The target is an acyl carrier protein from Pseudonocardiaceae.

Target sequence: MNAVVVERAGEIKELVCRVLEIEPEKVSDTDLFTDDLGADSMKLIELLANLEIEFDVEIDEDEIERLVNLRGVYDVLSAALDA

Starting antibody Fv, numbered sequentially along each chain: VH: EVQLVESGGGLVQPGGSLRLSCAASGFTFSTRRMNWVRQAPGKGLEWVGEIRTGARSYTTHYAESVKGRFTISRDDSKNSLYLQMNSLKTEDTAVYYCARRVYTELPGGGLVTLLDPWGQGTTVTVSS VL: DIVMTQTPLSLSVTPGQPASISCKSSQSLVAFYGKNKLNWVLQKPGQSPQRLIYEASIRDSGVPDRFSGSGSGTDFTLKISRVEAEDVGVYYCMQDYSPITFGQGTKLEIK

Predicted starting complex, target first:
């Protein structure tokens, strides 16, 4: 896990919850954004864009398939930062 | 209605060159990755390559069978995709399709990317 | 490159009878979170290819429920419960886990 992701994990969670309009207090790393938390799937496109801007990275569009929970977000962002 | 229309196919000799076009309509072309897929006579489908969007610096990726000989480009102002084919071989004889990559919702939520739609195809024949 | 192997390569079926097509990949198509990067594509005579099934088992919009996909990992099956005349064409499995590759195709004909 990239050190930036570890250090900023709380900030990443806040960004994710803000974009997806979900309550951060009830979110585990493995809760599914759509099935468990009721997030709109189309907001995942916005989430990908916000992550790119916030961390100044390029993320492969196919990685959107991994944006299913916070663990997926941390993994995608860590891989992009390590590139 | 989303449409992809290929053109520019024809008969060409081995070692020759040909440029294919794909005209797009009914969607925002500049935001979608585009692909070329071909089908040799009596054979199955073969992916040729893809081109990313301007947000991804128009990067391209190719099948090993065409790498170094084919170049994919696009002109977003004309909603057009291109395939420049150089050093053509008889093995390049095929119907060439363009295809769009899109986001599709899963029934349980989340997104995947898939090829949809495919164009009607244009025929390239490489023969003496 | 991932090799996709279809069997049979040709089927001749009496209308109303079932059909089954097998597709095997040279390596697992299971992506992150259990998703299978396997699609089924149909090319009807004189037409361009069109998507039938994605993620191994999900029917595309407008695809009749007589079509079903199953399998995971390396072994996948497309089934047609009752073949109709409009089902004639060539069926391809297609992997999208790495650079796209297709099976050889299975030609379905009406007997």
């Amino acid at each position: 896990m990239n050190a930036v992701v570890v250090e900023r994990a709380g900030e990443i969670k806040e960004l994710v919850c803000r974009v997806l309009e979900i309550e951060p207090e009830k979110v585990s790393d493995t809760d599914l954004f759509t099935d468990d938390l009721g997030a709109d799937s189309m907001k995942l496109i916005e989430l990908l864009a916000n992550l790119e801007i916030e961390f100044d990275v390029e993320i492969d569009e196919d990685e959107i398939e991994r944006l299913v929970n916070l663990r997926g977000v941390y993994d995608v962002l860590s891989a992009a930062l390590d590139a | 209605e989303v449409q992809l229309v290929e053109s520019g196919g024809g008969l060409v000799q081995p070692g020759g060159s040909l440029r294919l076009s794909c005209a797009a309509s009914g969607f925002t072309f500049s935001t979608r990755r585009m692909n070329w897929v071909r089908q040799a006579p009596g054979k199955g489908l073969e992916w040729v390559g893809e081109i990313r969007t301007g947000a991804r610096s128009y990067t391209t990726h190719y099948a090993e069978s065409v790498k170094g000989r084919f170049t994919i480009s696009r002109d977003d102002s004309k909603n057009s995709l291109y395939l420049q084919m150089n050093s053509l071989k008889t093995e390049d004889t095929a119907v060439y399709y363009c295809a769009r990559r899109v986001y599709t919702e899963l029934p349980g939520g989340g997104l995947v990317t898939l090829l949809d739609p495919w164009g009607q195809g244009t025929t390239v024949t490489v023969s003496s | 490159d991932i090799v996709m192997t279809q069997t049979p390569l040709s089927l001749s079926v009496t209308p109303g009878q079932p059909a089954s097509i097998s597709c095997k990949s040279s390596q697992s198509l299971v992506a992150f979170y259990g998703k299978n990067k396997l699609n089924w594509v149909l090319q009807k005579p004189g037409q361009s290819p069109q998507r039938l099934i994605y993620e191994a088992s999900i029917r595309d919009s407008g695809v009749p429920d007589r079509f079903s996909g199953s399998g995971s990992g390396t072994d996948f099956t497309l089934k047609i419960s009752r073949v109709e005349a409009e089902d004639v064409g060539v069926y391809y499995c297609m992997q999208d886990y790495s650079p796209i590759t297709f099976g050889q195709g299975t030609k379905l004909e009406i007997k």

None of these antibodies has been made or assayed; all structures and outcomes are predictions.

Round 1. What happens with leucine in place of both heavy-chain Glu105 and light-chain Tyr33?

Prediction: The design ranks far worse, and the start remains the baseline. Glu105 rests against target Ser41, near the like-charged Asp40, while Tyr33 covers target Val68 and Asn69. The variant cannot be placed reliably; perhaps losing the ring outweighs any relief from repulsion.

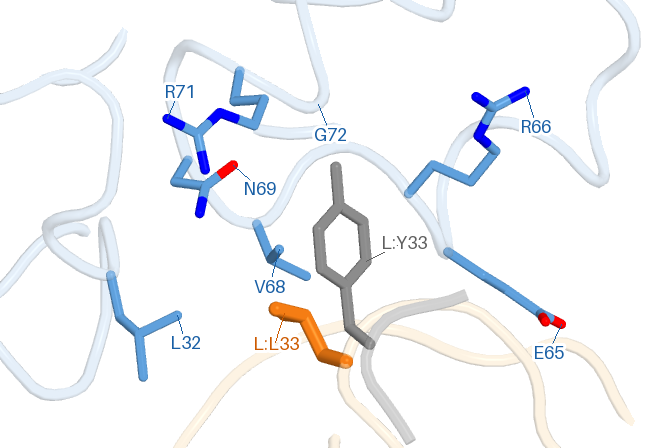
Light-chain Tyr33 (gray) becomes leucine (orange), overlaid on the earlier pose near target Val68 and Asn69 (blue). Only one of the repeated predictions is pictured each time, with dashes for its possible hydrogen bonds; only those that persist from model to model count as bonds in the text.

Round 2. What about tyrosine in place of heavy-chain Arg56 and histidine in place of heavy-chain Val112?

Prediction: Predicted binding is much weaker. Arg56 forms a salt bridge with target Glu52 and hydrogen-bonds to the target's Ile59 backbone; Val112 touches target Glu65. No dependable pose emerges, possibly because tyrosine cannot supply arginine's charge.

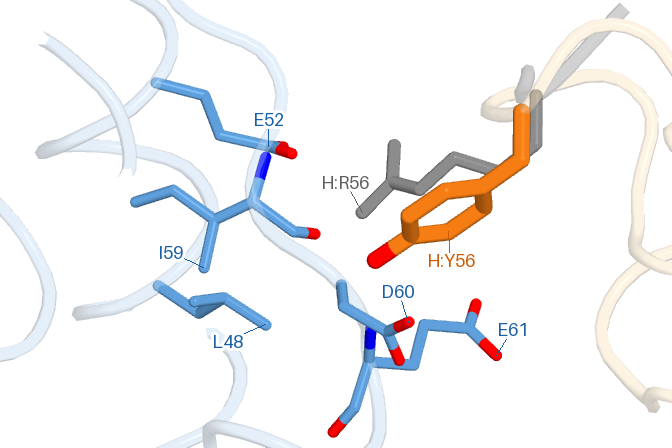
Tyrosine replaces heavy-chain Arg56, overlaid on the earlier pose near target Glu52 and Ile59.

Round 3. How do isoleucine in place of heavy-chain Leu111, glutamate in place of heavy-chain Thr113 and arginine in place of light-chain Tyr33 fare?

Prediction: They rank far worse, with an uncertain pose. Leu111 nestles among target Ser41, Leu44, Ile45 and Ile64, and Thr113 hydrogen-bonds to target Asp62. Glutamate could repel that aspartate, though isoleucine's different branching or the missing Tyr33 ring may also matter.

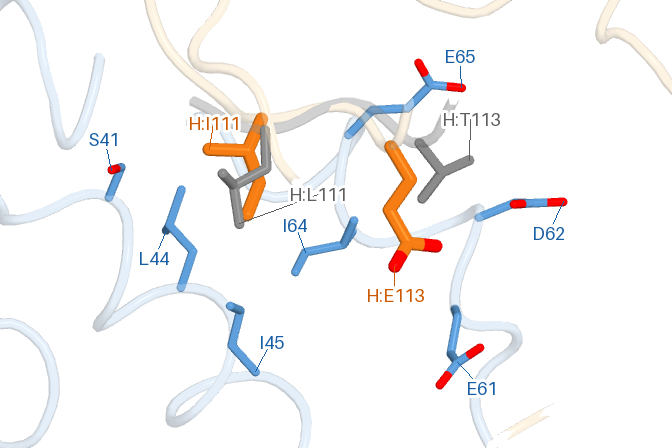
Isoleucine and glutamate replace heavy-chain Leu111 and Thr113 near target Ile45, Asp62 and Ile64.

Round 4. What follows from phenylalanine in place of heavy-chain Leu111 and arginine in place of light-chain Lys35?

Prediction: The pair is predicted to bind more tightly and becomes the baseline. Phenylalanine covers the same largely hydrophobic patch as leucine. Lysine's hydrogen bond to the target's Glu65 backbone gives way to glancing contact. Salt bridges also rearrange, with heavy-chain Arg32 taking over target Glu61 from heavy-chain Arg33. Neither mutation can be credited alone.

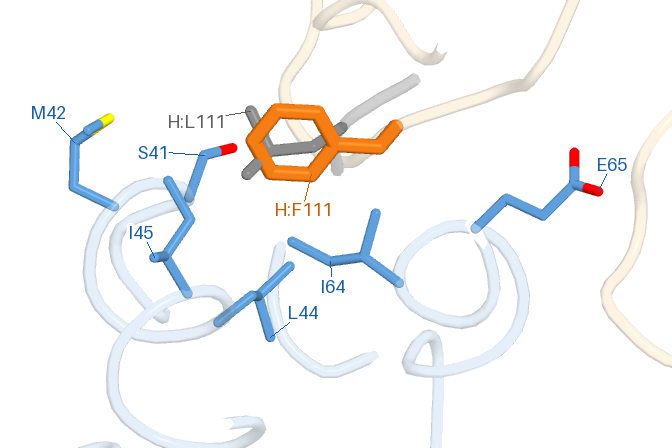
Phenylalanine replaces heavy-chain Leu111 beside target Leu44, Ile45 and Ile64.

Round 5. What about alanine in place of heavy-chain Val102, leucine in place of heavy-chain Phe111 and tyrosine in place of light-chain Phe32?

Prediction: This ranks better and is carried forward, retaining light-chain Arg35. Where Phe32 leans on target Arg71, tyrosine both touches and hydrogen-bonds to target Arg66, a plausible benefit of its hydroxyl. Leucine keeps the hydrophobic contacts, and position 102 has no lasting contact either way. Heavy-chain Arg33 and Arg56 regain salt bridges to target Glu61 and Glu52, respectively.

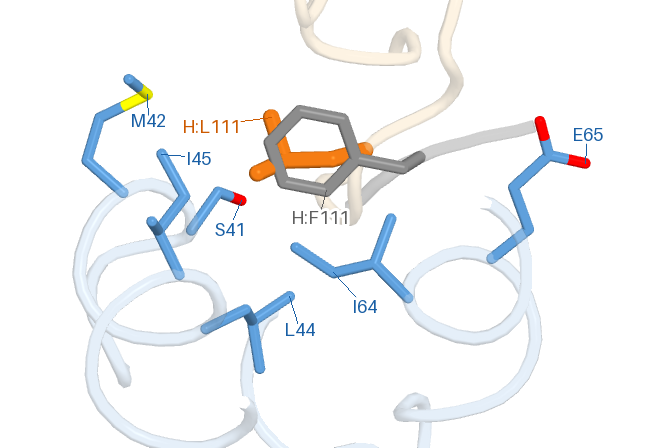
Leucine replaces heavy-chain Phe111 beside target Leu44, Ile45 and Ile64.

Round 6. In the heavy chain, what do phenylalanine in place of Tyr103, asparagine in place of Glu105 and histidine in place of Thr113 do?

Prediction: They are predicted to weaken binding greatly. The original residues hydrogen-bond to target Glu61, Ser41 and Asp62, respectively. Histidine may be too bulky for threonine's place, but without a trustworthy pose the cause stays open.

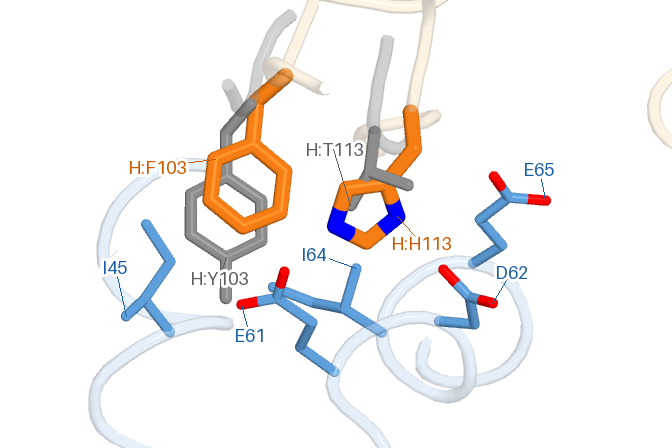
Phenylalanine and histidine replace heavy-chain Tyr103 and Thr113 near target Ile45, Glu61 and Asp62.

Round 7. How about isoleucine in place of heavy-chain Arg33 and lysine in place of heavy-chain Gly109?

Prediction: The variant ranks far worse. Isoleucine touches target Glu61 but cannot reproduce arginine's salt bridges to it and to target Asp62. Lysine, like glycine, only grazes the target, while neighboring heavy-chain Gly110, Val112 and Thr113 lose contacts, suggesting a disturbed CDR-H3 loop.

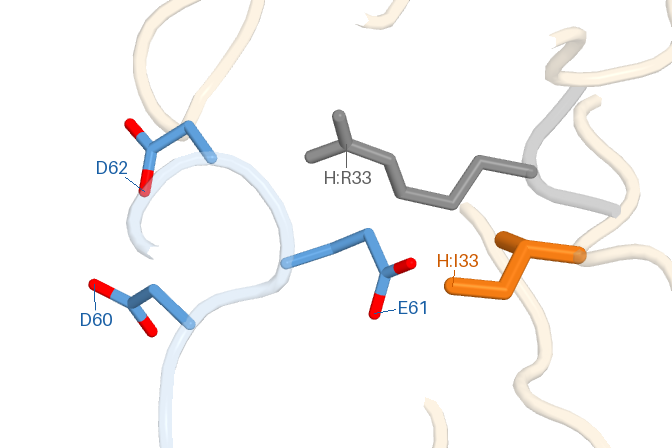
Isoleucine replaces heavy-chain Arg33 near target Asp60, Glu61 and Asp62.

Round 8. What comes of phenylalanine in place of light-chain Tyr32 and glutamate in place of light-chain Ser98?

Prediction: Predicted binding is weaker. The ring still meets target Arg66, but the hydrogen bond disappears. Position 98 makes no consistent contact before or after, so the missing hydroxyl is the likelier cause.

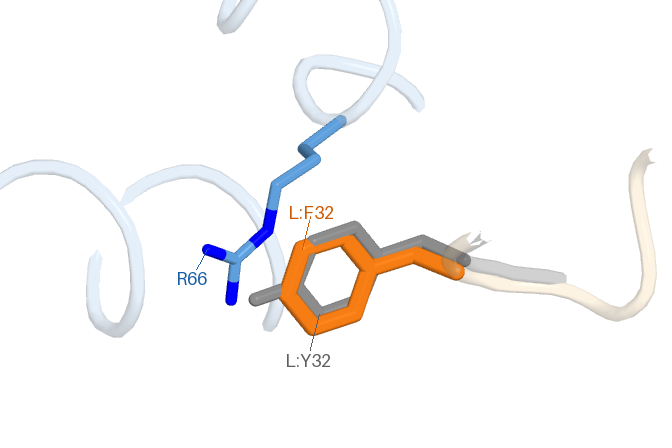
Phenylalanine replaces light-chain Tyr32 beside target Arg66.

Round 9. And lysine in place of heavy-chain Arg101, with phenylalanine in place of light-chain Tyr32?

Prediction: This ranks worse than the baseline. Lysine gains a salt bridge to target Asp62, which arginine merely brushes, but that apparently fails to offset the lost hydrogen bond to target Arg66.

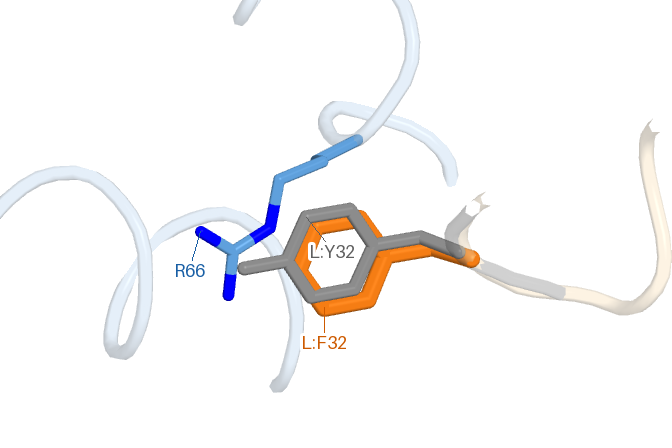
Target Arg66 is shown with phenylalanine in place of light-chain Tyr32.

Round 10. What happens with tyrosine in place of heavy-chain Gly108, serine in place of light-chain Tyr32 and glutamine in place of light-chain Tyr33?

Prediction: The design is predicted to bind far worse. Glycine's backbone hydrogen bond to target Thr34 vanishes, as does the aromatic cover over target Arg66 and Val68. Glutamine instead hydrogen-bonds to target Glu65, which serine only skims; these smaller polar groups seem poor substitutes for rings.

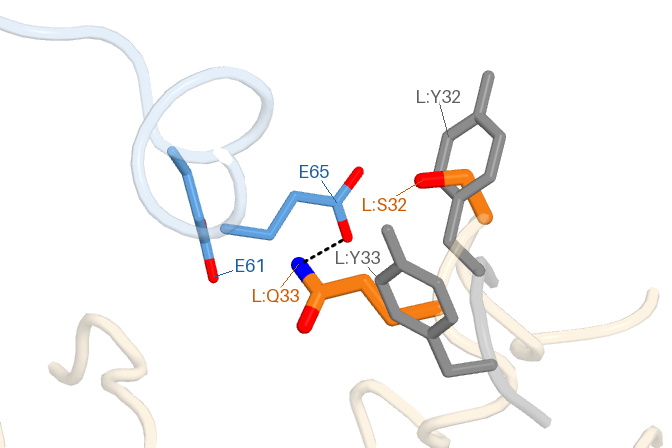
Serine and glutamine replace light-chain Tyr32 and Tyr33 near target Glu61 and Glu65, with the old binder overlaid on the new pose.

Round 11. How does proline in place of heavy-chain Ala102 combine with phenylalanine in place of light-chain Tyr32?

Prediction: The combination ranks far worse. The hydrogen bond to target Arg66 goes again, but contacts do not explain so large a drop. Neither alanine nor proline steadily touches the target; proline might strain CDR-H3.

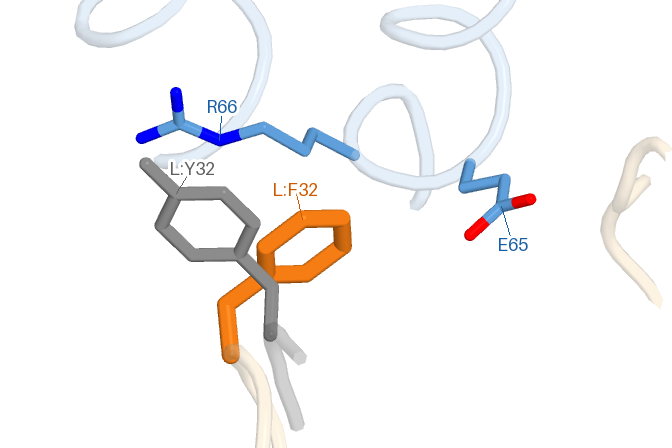
Phenylalanine replaces light-chain Tyr32 near target Glu65 and Arg66.

Round 12. What about asparagine in place of heavy-chain Gly108 and tryptophan in place of heavy-chain Val112?

Prediction: Binding is predicted to weaken sharply. Asparagine loses the backbone bond to target Thr34. Tryptophan keeps valine's contact with target Glu65, but the antibody shifts, perhaps to accommodate its bulk, and heavy-chain arginines lose salt bridges to target Glu52, Asp60 and Asp62.

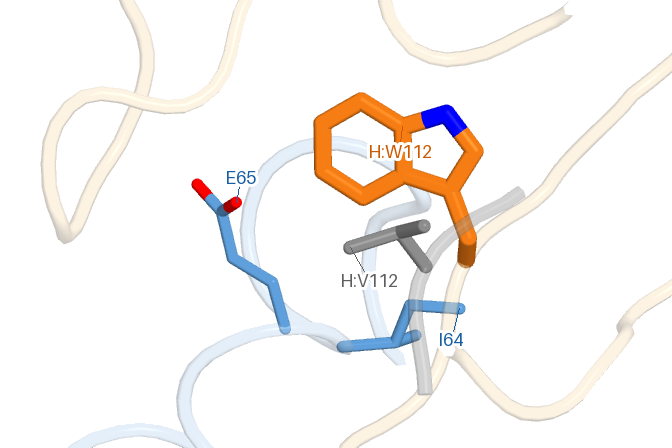
Tryptophan replaces heavy-chain Val112 near target Ile64 and Glu65.

Round 13. What do tyrosine in place of heavy-chain Gly108 and glycine in place of light-chain Arg35 bring?

Prediction: The variant is predicted to bind more weakly. Here tyrosine preserves the backbone bond to target Thr34, so that bond does not require glycine. Arg35, which hydrogen-bonds to the target's Glu65 backbone in this baseline, leaves no stable contact behind, and light-chain Tyr33 releases target Arg66. A loosened CDR-L1 may be responsible.

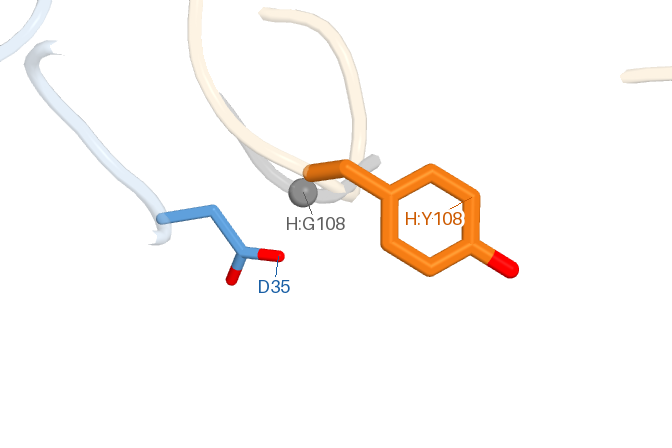
Tyrosine replaces heavy-chain Gly108 near target Asp35.

Round 14. In the light chain, how do serine in place of Ala31, phenylalanine in place of Tyr32 and leucine in place of Tyr97 fare?

Prediction: They rank far worse and yield no reliable pose. Of these residues, only Tyr32 consistently meets the target, at Arg66. The others may support loop shape indirectly.

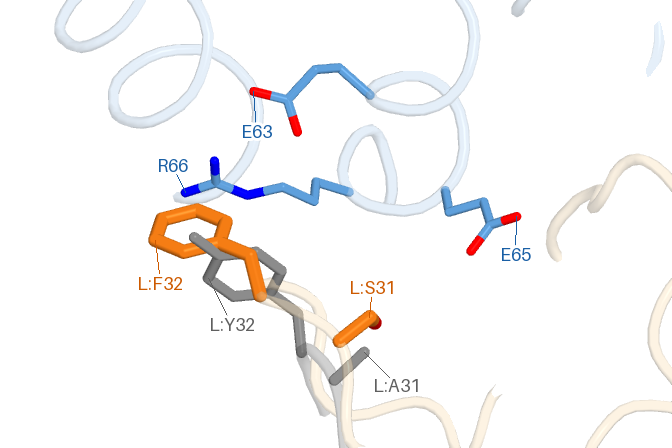
Serine and phenylalanine replace light-chain Ala31 and Tyr32, overlaid on the earlier pose near target Glu63, Glu65 and Arg66.

Round 15. What follows from glutamate in place of heavy-chain Thr53 and phenylalanine in place of heavy-chain Tyr103?

Prediction: Predicted binding is stronger, and both mutations join the baseline. Phenylalanine stays against target Ile45, Glu61 and Ile64 but loses tyrosine's hydrogen bond to Glu61. Threonine has no regular contact, whereas glutamate brings a like charge near that same Glu61. The contacts do not explain the gain, although a less polar ring may suit the isoleucines.

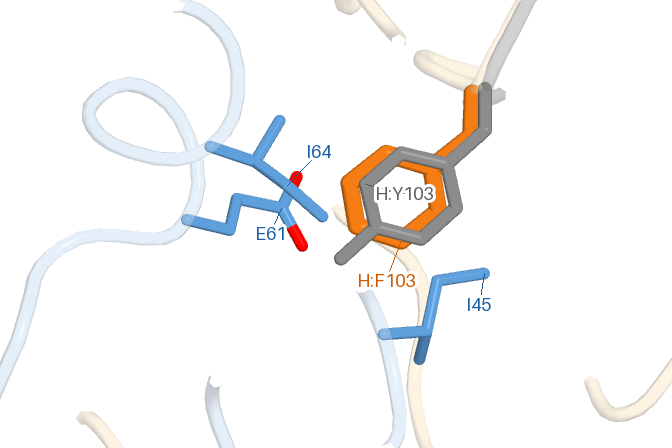
Phenylalanine replaces heavy-chain Tyr103 beside target Ile45, Glu61 and Ile64.

Round 16. What about histidine in place of heavy-chain Thr113 and tyrosine in place of light-chain Lys37?

Prediction: This is predicted to bind much more weakly. Thr113 hydrogen-bonds to target Asp62, and Lys37 pairs with target Glu65. The new pose is uncertain, but crowding and the lost positive charge could both contribute.

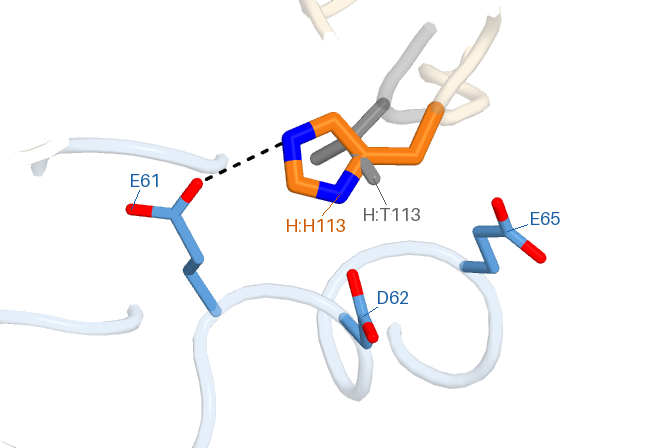
Histidine replaces heavy-chain Thr113 near target Glu61, Asp62 and Glu65.

Round 17. How do glutamate in place of heavy-chain Arg32 and phenylalanine in place of heavy-chain Leu111 fare?

Prediction: They rank far worse, with no convincing placement. Phenylalanine fits the hydrophobic patch in round 4, so suspicion falls on reversing the charge that pairs Arg32 with target Glu61.

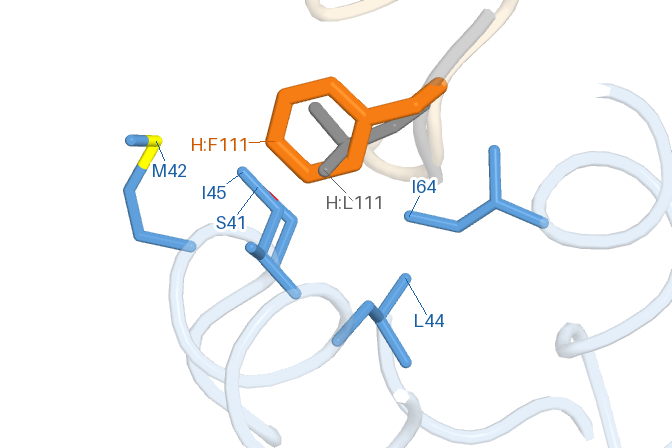
Phenylalanine replaces heavy-chain Leu111 near target Ser41, Leu44, Ile45 and Ile64.

The best design comes from round 15 and ranks far better than the start. It carries heavy-chain Glu53, Ala102 and Phe103, plus light-chain Tyr32 and Arg35.

Final sequence: VH: EVQLVESGGGLVQPGGSLRLSCAASGFTFSTRRMNWVRQAPGKGLEWVGEIREGARSYTTHYAESVKGRFTISRDDSKNSLYLQMNSLKTEDTAVYYCARRAFTELPGGGLVTLLDPWGQGTTVTVSS VL: DIVMTQTPLSLSVTPGQPASISCKSSQSLVAYYGRNKLNWVLQKPGQSPQRLIYEASIRDSGVPDRFSGSGSGTDFTLKISRVEAEDVGVYYCMQDYSPITFGQGTKLEIK

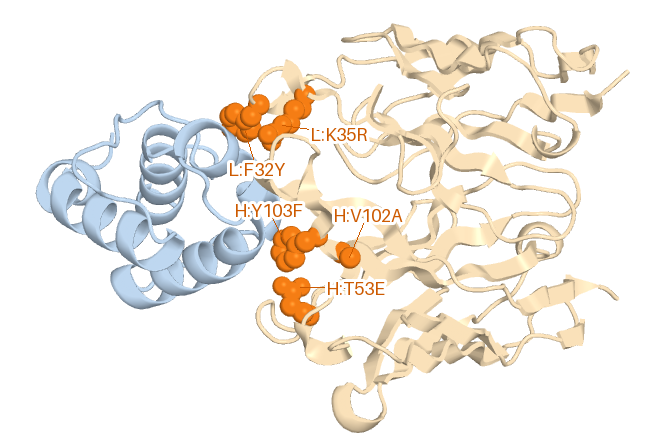
The final complex shows the target in pale blue, the binder in pale orange and side chains differing from the start as orange spheres.

For this target, the predictions favor positive side chains facing its acidic surface: heavy-chain Arg32, Arg33, Arg52 and Arg56, and light-chain Lys37. The patch around target Ile45 and Ile64 suits a ring at heavy-chain 103 and leucine or phenylalanine at heavy-chain 111. Small, hydrogen-bonding heavy-chain Thr113 suits target Asp62, while light-chain Tyr32 and Tyr33 offer rings and hydrogen bonds around target Arg66.

Because the mutations come in groups, these preferences are inferences. The predictions discourage removing those positive charges or the light-chain Tyr32 hydroxyl, enlarging heavy-chain Val112 or Thr113, replacing heavy-chain Gly108 or Gly109, and putting proline at heavy-chain 102.